Researcher: The target is the ethanolamine utilization protein EutQ from Alphaproteobacteria, possibly a single domain of it: MSDAKKYDGNAIDLTVKEGGGGNVVATVNCAISNKLGGGIGVFENCHIPWTVTYDEIIYGLKGTMEIHTEEGIHTVGAGDIMWLPAGTELIYVANEAAKFFFAVAPCTESKAGQSTVVHTPVPPEPKS

The starting binder is a nanobody, numbered sequentially along its chain: EVQLVESGGGLVQAGGSLRLSCVASGIIDDEHMFAWYRQPPGNERDWVATIFQRLKTVADSVKGRFTVSRDNAKNTLYLQMNSLEPEDTATYYCWDYKSKIWGQGTLVTVSS

Predicted starting complex, target first:
């Protein structure tokens, strides 16, 4: 059981590494809580296939991304809330940087304070 | 050495239909995510459609007109294009995210 702690989200380094499609930092993960996980992230220039194994809420902070699901394409911008039940097959799509908060239940297996970098960049130009 | 070969392009009148094919030289499976992109003459490449497992999505500009599908037994992806408009004129490419390979492209010209 850990103490209550504030994380300065503006101080979190969300730099997307060269060739990557995002950076996700789970400030709360299974090392801190066995019930809930969450943090902030950014996606940019990416098409990221994912199947959520947890229930997830995403809140848009800046920019716009799309979440492609069987039900359709969902645009998530600043102020939008996206619900993703466990088992949802999706593709995260971002053409420009999209920053978001997320919370998941149950927790994730990331170490506390460790960033997660997602590498699925936009396809390069076709060779002529 | 996976290769992708598009076919089915050609000249078609506005309002017409075409079906593009993309044949993979290797075996494809459910871990392969594929996309169709198009490059209009003198312009940047635009995303058209993506297929991953059961998930099929298309760009808003072609929603209701274009449908993406796959036949894994034939190692083939399809793009069904209906109600074609002159703005759909482009070279169409398929892309395999897993192999990180483009096809050579197939030209679609839509005349008024």
């Amino acid at each position: 059981m850990s103490d209550a702690k504030k994380y300065d989200g503006n101080a979190i380094d969300l730099t997307v590494k060269e060739g990557g499609g995002g950076n996700v930092v789970a400030t709360v993960n299974c090392a801190i809580s066995n019930k809930l996980g969450g943090g902030i992230g950014v996606f940019e220039n990416c098409h990221i296939p994912w199947t959520v194994t947890y229930d997830e809420i995403i809140y848009g902070l800046k920019g716009t991304m799309e979440i492609h699901t069987e039900e359709g394409i969902h645009t998530v911008g600043a102020g939008d809330i996206m619900w993703l039940p466990a088992g949802t097959e999706l593709i995260y799509v971002a053409n420009e940087a999209a920053k978001f908060f997320f919370a998941v239940a149950p927790c994730t297996e990331s170490k506390a304070g460790q960033s997660t970098v997602v590498h699925t960049p936009v396809p390069p130009e076709p060779k002529s | 050495e996976v290769q992708l070969v598009e076919s089915g392009g050609g000249l078609v009148q506005a309002g017409g239909s075409l079906r593009l094919s993309c044949v993979a030289s290797g075996i494809i499976d459910d871990e392969h995510m594929f996309a169709w992109y198009r490059q209009p003459p003198g312009n940047e490449r635009d995303w058209v459609a993506t297929i991953f497992q059961r998930l099929k999505t298309v760009a808003d500009s072609v929603k209701g007109r274009f449908t993406v599908s796959r036949d894994n037994a034939k190692n083939t992806l399809y793009l069904q294009m209906n109600s074609l408009e002159p703005e759909d004129t482009a070279t169409y490419y398929c892309w395999d995210y897993k192999s990180k390979i483009w096809g050579q492209g197939t030209l679609v010209t839509v005349s008024s």

Where do they meet?

Modeller: The binder's CDRs lie against target strands bearing His47, Pro49, His68, Glu89 and Ile91, while its framework and CDR3 meet a proline-rich target loop around Pro123. All the structures and effects here are unverified predictions from a structural model, not measurements. Each variant is compared with the template, the best design so far.

Researcher: What does p.Thr57Val do in CDR2?

Modeller: It is predicted to weaken binding. The binder's Thr57 rests against the target's His68 and hydrogen-bonds to it. Valine has a similar shape but no hydroxyl, and the variant has no reliable pose, which suggests that the bond matters.

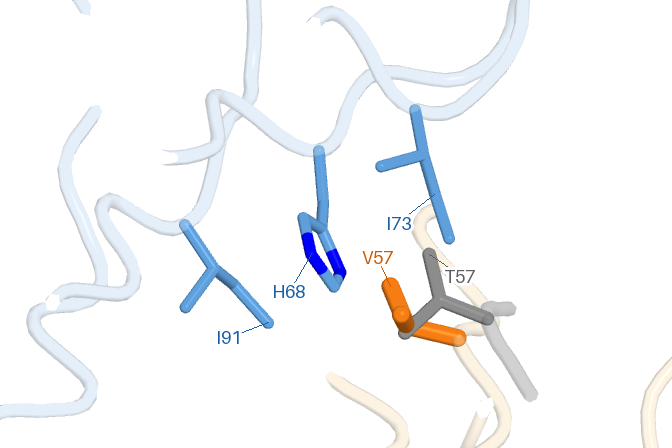
The p.Thr57Val mutation near target His68, Ile73 and Ile91, with the old side chain gray, the new one orange and target residues blue. Here and below, any dashes link polar atoms that lie close in one sampled model; a bond that most other predictions lack is treated as absent in the text.

Researcher: And p.Met33Tyr, in CDR1?

Modeller: This mutation is computed to be unfavorable. Methionine fits against the target's His47, Pro49 and Ile91. Tyrosine's rigid ring or its polar tip might suit that spot poorly, but the variant's placement is too uncertain to tell.

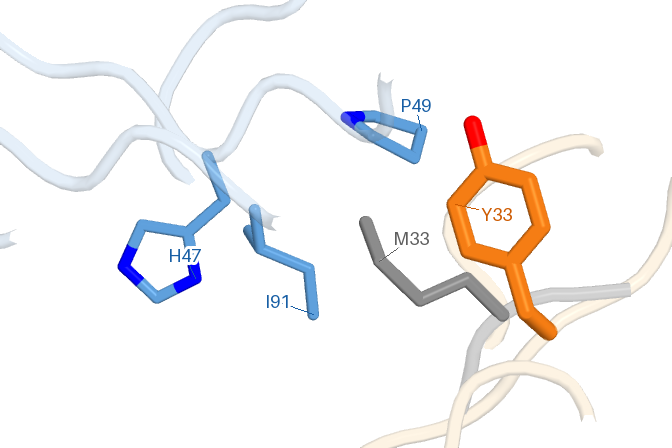
The p.Met33Tyr variant laid onto the earlier design's pose, beside target His47, Pro49 and Ile91.

Researcher: How does p.Leu55Met fare in CDR2?

Modeller: It is predicted to impair binding. Leucine sits among the target's His68, Thr69, Leu90 and Ile91, and no dependable pose emerges with methionine. A longer, more flexible chain may settle there less readily than a branched one.

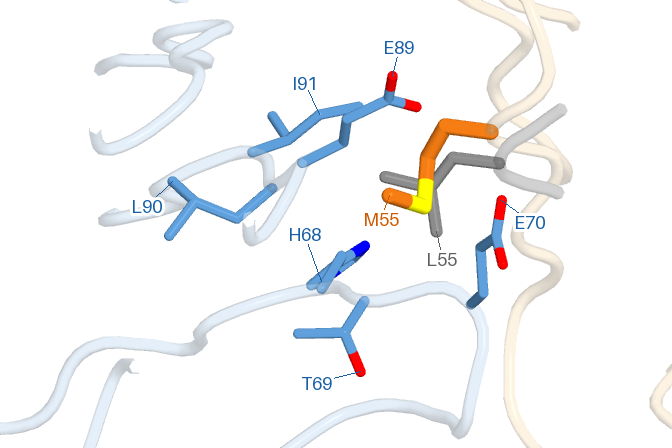
The p.Leu55Met mutation with target His68, Thr69, Leu90 and Ile91.

Researcher: What about p.Tyr97Ile, in CDR3?

Modeller: That is predicted to be harmful. Tyrosine lies against the target's His47 and Pro123 and hydrogen-bonds to the histidine. Isoleucine gives up both ring and hydroxyl, so either loss could be responsible, and the model cannot place the variant with confidence.

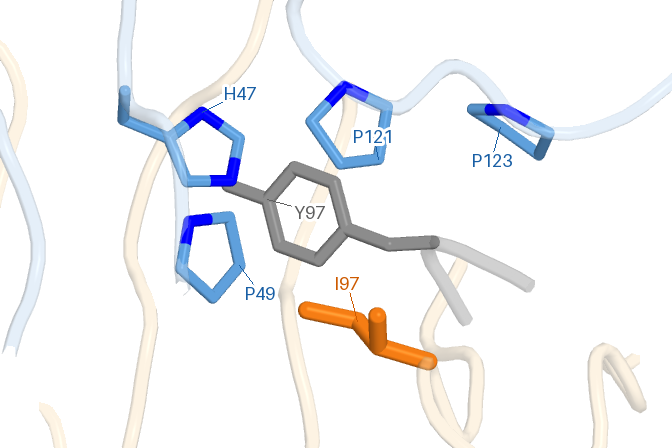
The p.Tyr97Ile mutation near target His47 and Pro123.

Researcher: What happens with p.Gln53Lys in CDR2?

Modeller: It is predicted to strengthen binding. Glutamine only grazes the target's Glu89, whereas lysine lies against it. The fuller contact probably helps, and a positive charge is compatible with that acidic neighbor. Lys53 enters the template.

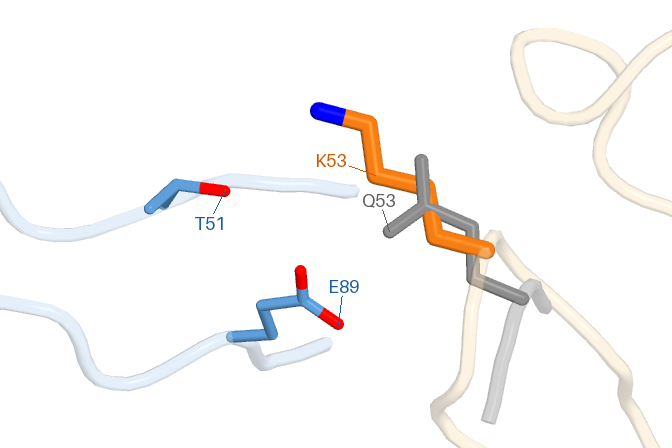
The p.Gln53Lys mutation beside target Thr51 and Glu89.

Researcher: And p.Tyr97Lys?

Modeller: Binding is predicted to weaken sharply. In this template, tyrosine touches the target's His47, Thr120 and Pro123, and with lysine there is no trustworthy pose. A flexible, charged chain seems a poor substitute for a flat ring against histidine and proline.

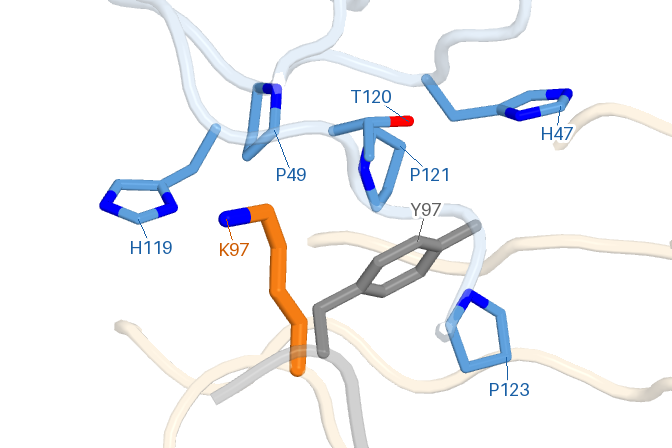
The p.Tyr97Lys mutation near target His47, Thr120 and Pro123.

Researcher: What if p.Thr50Val, p.Arg54Pro and p.Val58Thr come together in CDR2?

Modeller: The combination is computed to be unfavorable. In the template, Thr50 contacts the target's Ile91, while Arg54 and Val58 just brush its Glu89 and Ile73, respectively. Proline restricts the backbone and could distort the loop, but the variant's pose is uncertain and no single mutation can be blamed.

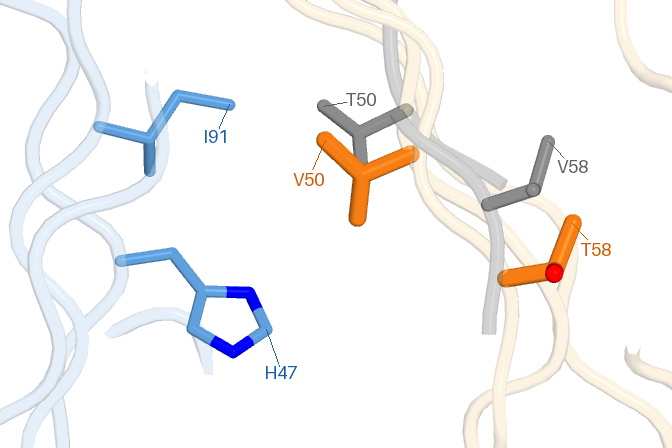
The p.Thr50Val and p.Val58Thr mutations, with target His47 and Ile91.

Researcher: How about p.Phe52Trp, also in CDR2?

Modeller: This one is predicted to improve binding. Phenylalanine covers the target's Pro49 and Ile91. Tryptophan keeps both and extends to its Trp50, Glu89 and Leu90, so the broader ring plausibly covers this surface better in the current template. Trp52 is carried forward.

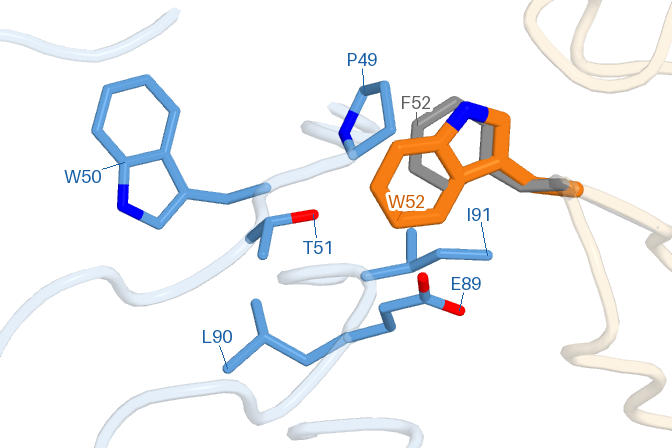
The p.Phe52Trp mutation against target Pro49, Trp50, Glu89, Leu90 and Ile91.

Researcher: What does p.Leu55Val do?

Modeller: It is predicted to be helpful. Valine retains leucine's contacts with the target's His68, Thr69 and Ile91, and trades Leu90 for Glu89. Nearby, the binder's Arg54 gains a salt bridge to target Glu70, and its Thr57 reaches target Gly72. A shorter side chain may let CDR2 seat more closely, which also fits the result with the longer methionine. The template takes Val55.

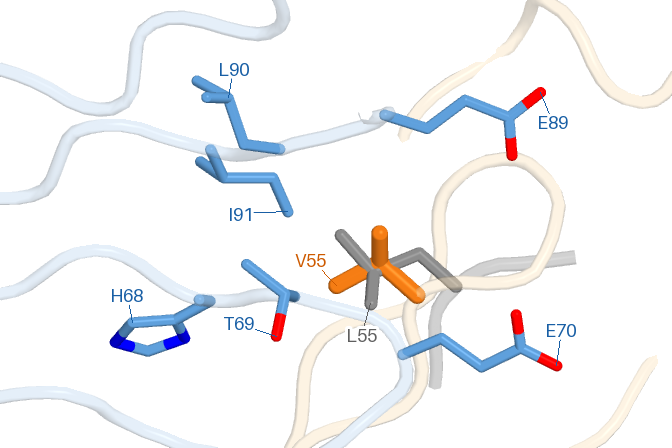
The p.Leu55Val mutation among target His68, Thr69, Glu70, Glu89 and Ile91.

Researcher: And p.Tyr97Phe?

Modeller: That is predicted to be harmless, though no gain. Phenylalanine loses the hydrogen bond to the target's His47 and the contact with its Thr120, but still lies against His47 and Pro123. Taken with isoleucine and lysine, this suggests that the aromatic ring matters more than the hydroxyl. Tyr97 stays.

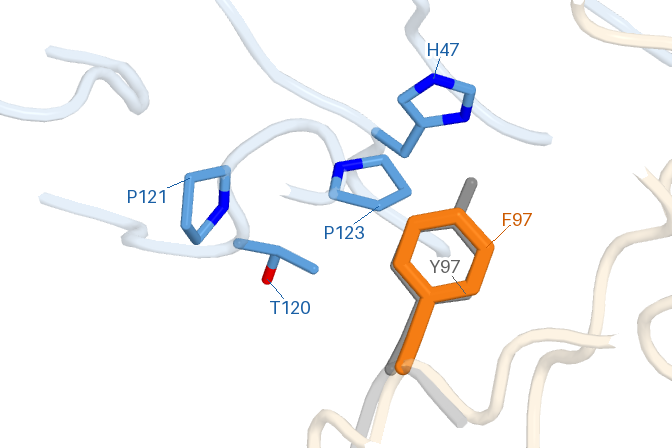
The p.Tyr97Phe mutation with target His47, Thr120 and Pro123.

Researcher: What about p.Lys53Thr?

Modeller: Predicted binding is essentially unchanged. Lysine by now hydrogen-bonds to the target's Thr51 as well as touching its Glu89. Threonine keeps the Glu89 contact and hydrogen-bonds there instead. A polar side chain that engages this glutamate therefore seems sufficient, even without a charge. The template keeps Lys53.

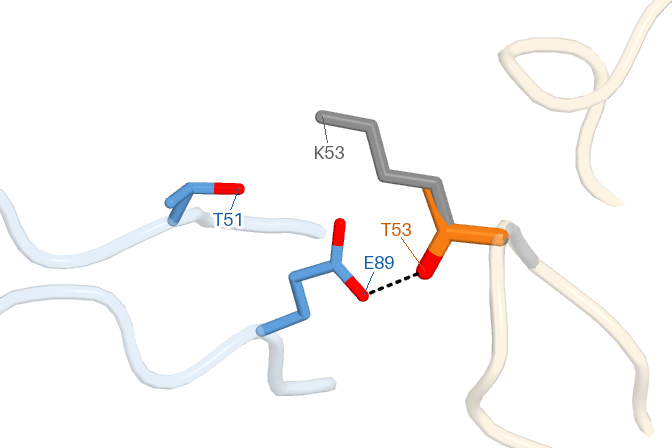
The p.Lys53Thr mutation beside target Thr51 and Glu89.

Researcher: How does p.Thr50Leu fare together with p.Ser99Asn and p.Lys100Met in CDR3?

Modeller: Together they are predicted to strengthen binding. Thr50 only skims the target's Ile91 in this template, and leucine makes a proper hydrophobic contact with it. Binder position 99 has no lasting contact either way, and position 100 remains at the fringe of target Pro121. The gain comes despite losses in the framework, where Arg45 gives up its hydrogen bond to the target's Pro124 backbone and its contact with Glu125, and Tyr93 leaves target Pro126. Leucine is a plausible cause, but no variant isolates it. All three mutations join the template.

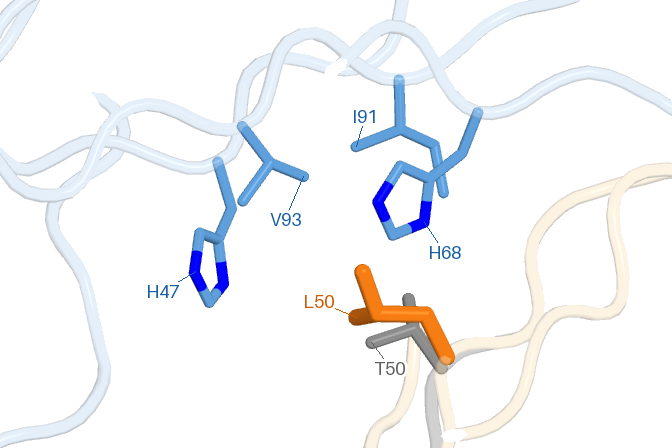
The p.Thr50Leu mutation near target His47, His68, Ile91 and Val93.

Researcher: What happens with p.Met33Phe?

Modeller: It is computed to be neutral. Phenylalanine meets the same target residues as methionine, His47, Pro49 and Ile91, with small contact gains and losses elsewhere. A ring can apparently fit, so tyrosine's hydroxyl may be what hurts, although that variant has a different template. Met33 remains.

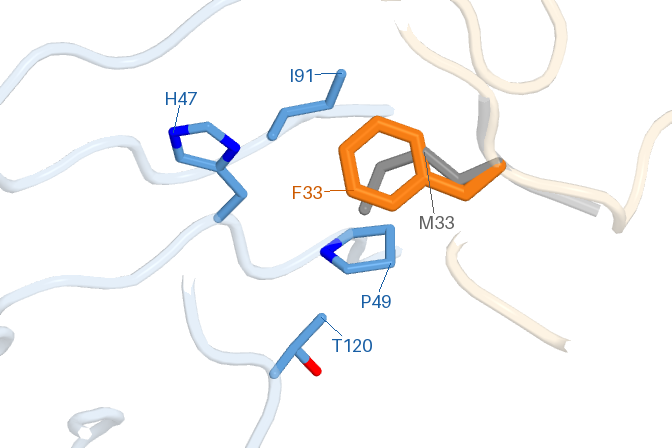
The p.Met33Phe mutation against target His47, Pro49 and Ile91.

Researcher: And the combination of p.Leu50Ile, p.Trp52Ile and p.Tyr97Glu?

Modeller: It is predicted to impair binding severely. Ile50 keeps the target's Ile91 and adds its His47, but Ile52 holds only target Pro49 and Ile91, and Glu97 makes no stable contact. The binder shifts, and its Met33 loses all its partners, for which a new salt bridge from binder Lys63 to target Glu66 does not appear to compensate. Removing two aromatic rings is a likely cause, though the mutations cannot be judged separately.

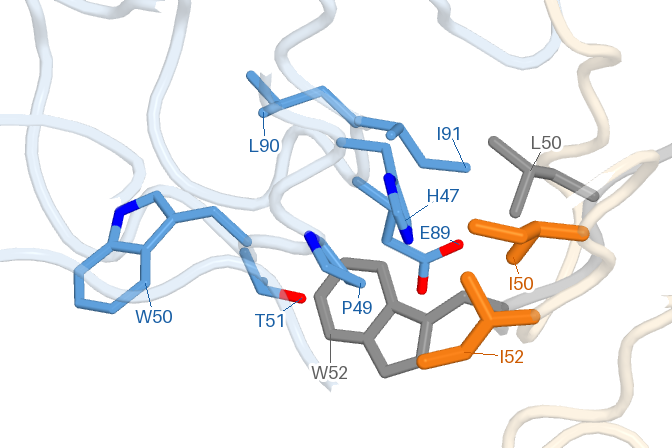
The p.Trp52Ile and p.Leu50Ile mutations with target His47, Pro49, Trp50 and Ile91.

Researcher: What does p.Thr57Ile do?

Modeller: This mutation is computed to be strongly unfavorable. Threonine hydrogen-bonds to the target's His68 and touches its Gly72 and Ile73. Isoleucine still meets His68 and reaches target Ile91, but loses the bond and the other contacts. The binder's Trp47 also leaves target His68 and Ile73 for His47, and its Met33 leaves Ile91, although its Lys53 gains a salt bridge to target Glu89. As with valine, the missing hydroxyl is the likely problem, perhaps worsened by extra bulk.

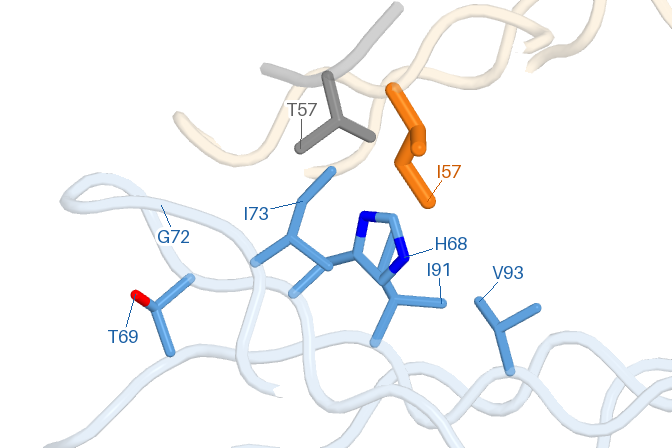
The p.Thr57Ile mutation near target His68, Gly72, Ile73 and Ile91.

Researcher: And p.Trp52Phe?

Modeller: It is predicted to make little difference. Phenylalanine gives up the target's Glu89 and Leu90 but keeps its Pro49, Trp50 and Ile91. Tryptophan's earlier advantage thus seems to depend on the surrounding residues, and the contacts do not fully explain why. Trp52 stays.

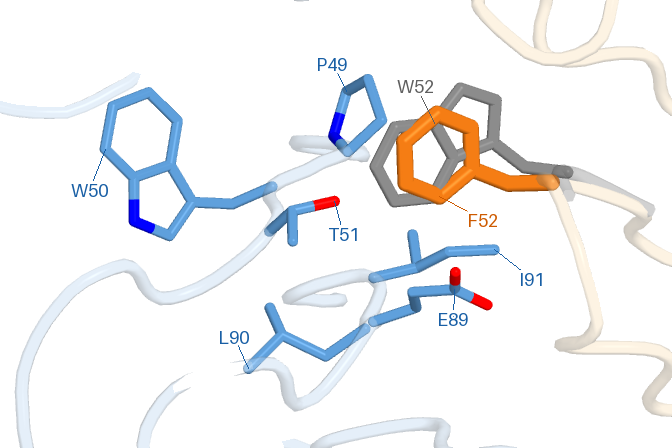
The p.Trp52Phe mutation with target Pro49, Trp50, Glu89, Leu90 and Ile91.

Researcher: Which design is best overall?

Modeller: It is the template carrying p.Thr50Leu, p.Phe52Trp, p.Gln53Lys, p.Leu55Val, p.Ser99Asn and p.Lys100Met. It has a confidently modelled interface and is predicted to bind far better than the starting nanobody: EVQLVESGGGLVQAGGSLRLSCVASGIIDDEHMFAWYRQPPGNERDWVALIWKRVKTVADSVKGRFTVSRDNAKNTLYLQMNSLEPEDTATYYCWDYKNMIWGQGTLVTVSS

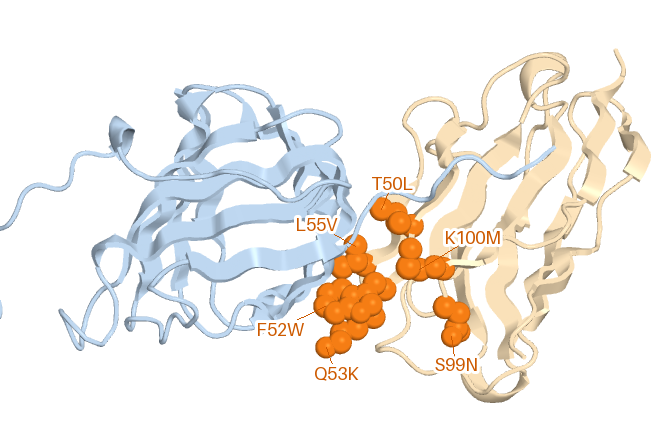
The whole final complex, with the target pale blue, the binder pale orange and side chains that differ from the start as orange spheres.

Researcher: So what does this target want from a binder?

Modeller: The predictions favor nonpolar cover over the target's Pro49 and Ile91, from methionine or phenylalanine at binder position 33, an aromatic ring at 52 and a compact valine at 55, with leucine at 50 a less certain contributor. They favor threonine at binder position 57, hydrogen-bonded to target His68, and tyrosine or phenylalanine at 97, against target His47 and Pro123.

The acidic part of the site suits polar partners: lysine or threonine at binder position 53 beside target Glu89, with Arg54 modelled bridging to target Glu70 and Glu89. The binder's Tyr37, Trp95 and Trp102 lie along the proline-rich loop, though no variant tests them.

The changes to avoid in the binder, by these predictions, are replacing the hydroxyl at 57 with hydrocarbon, removing the ring at 97, and placing tyrosine at 33 or methionine at 55.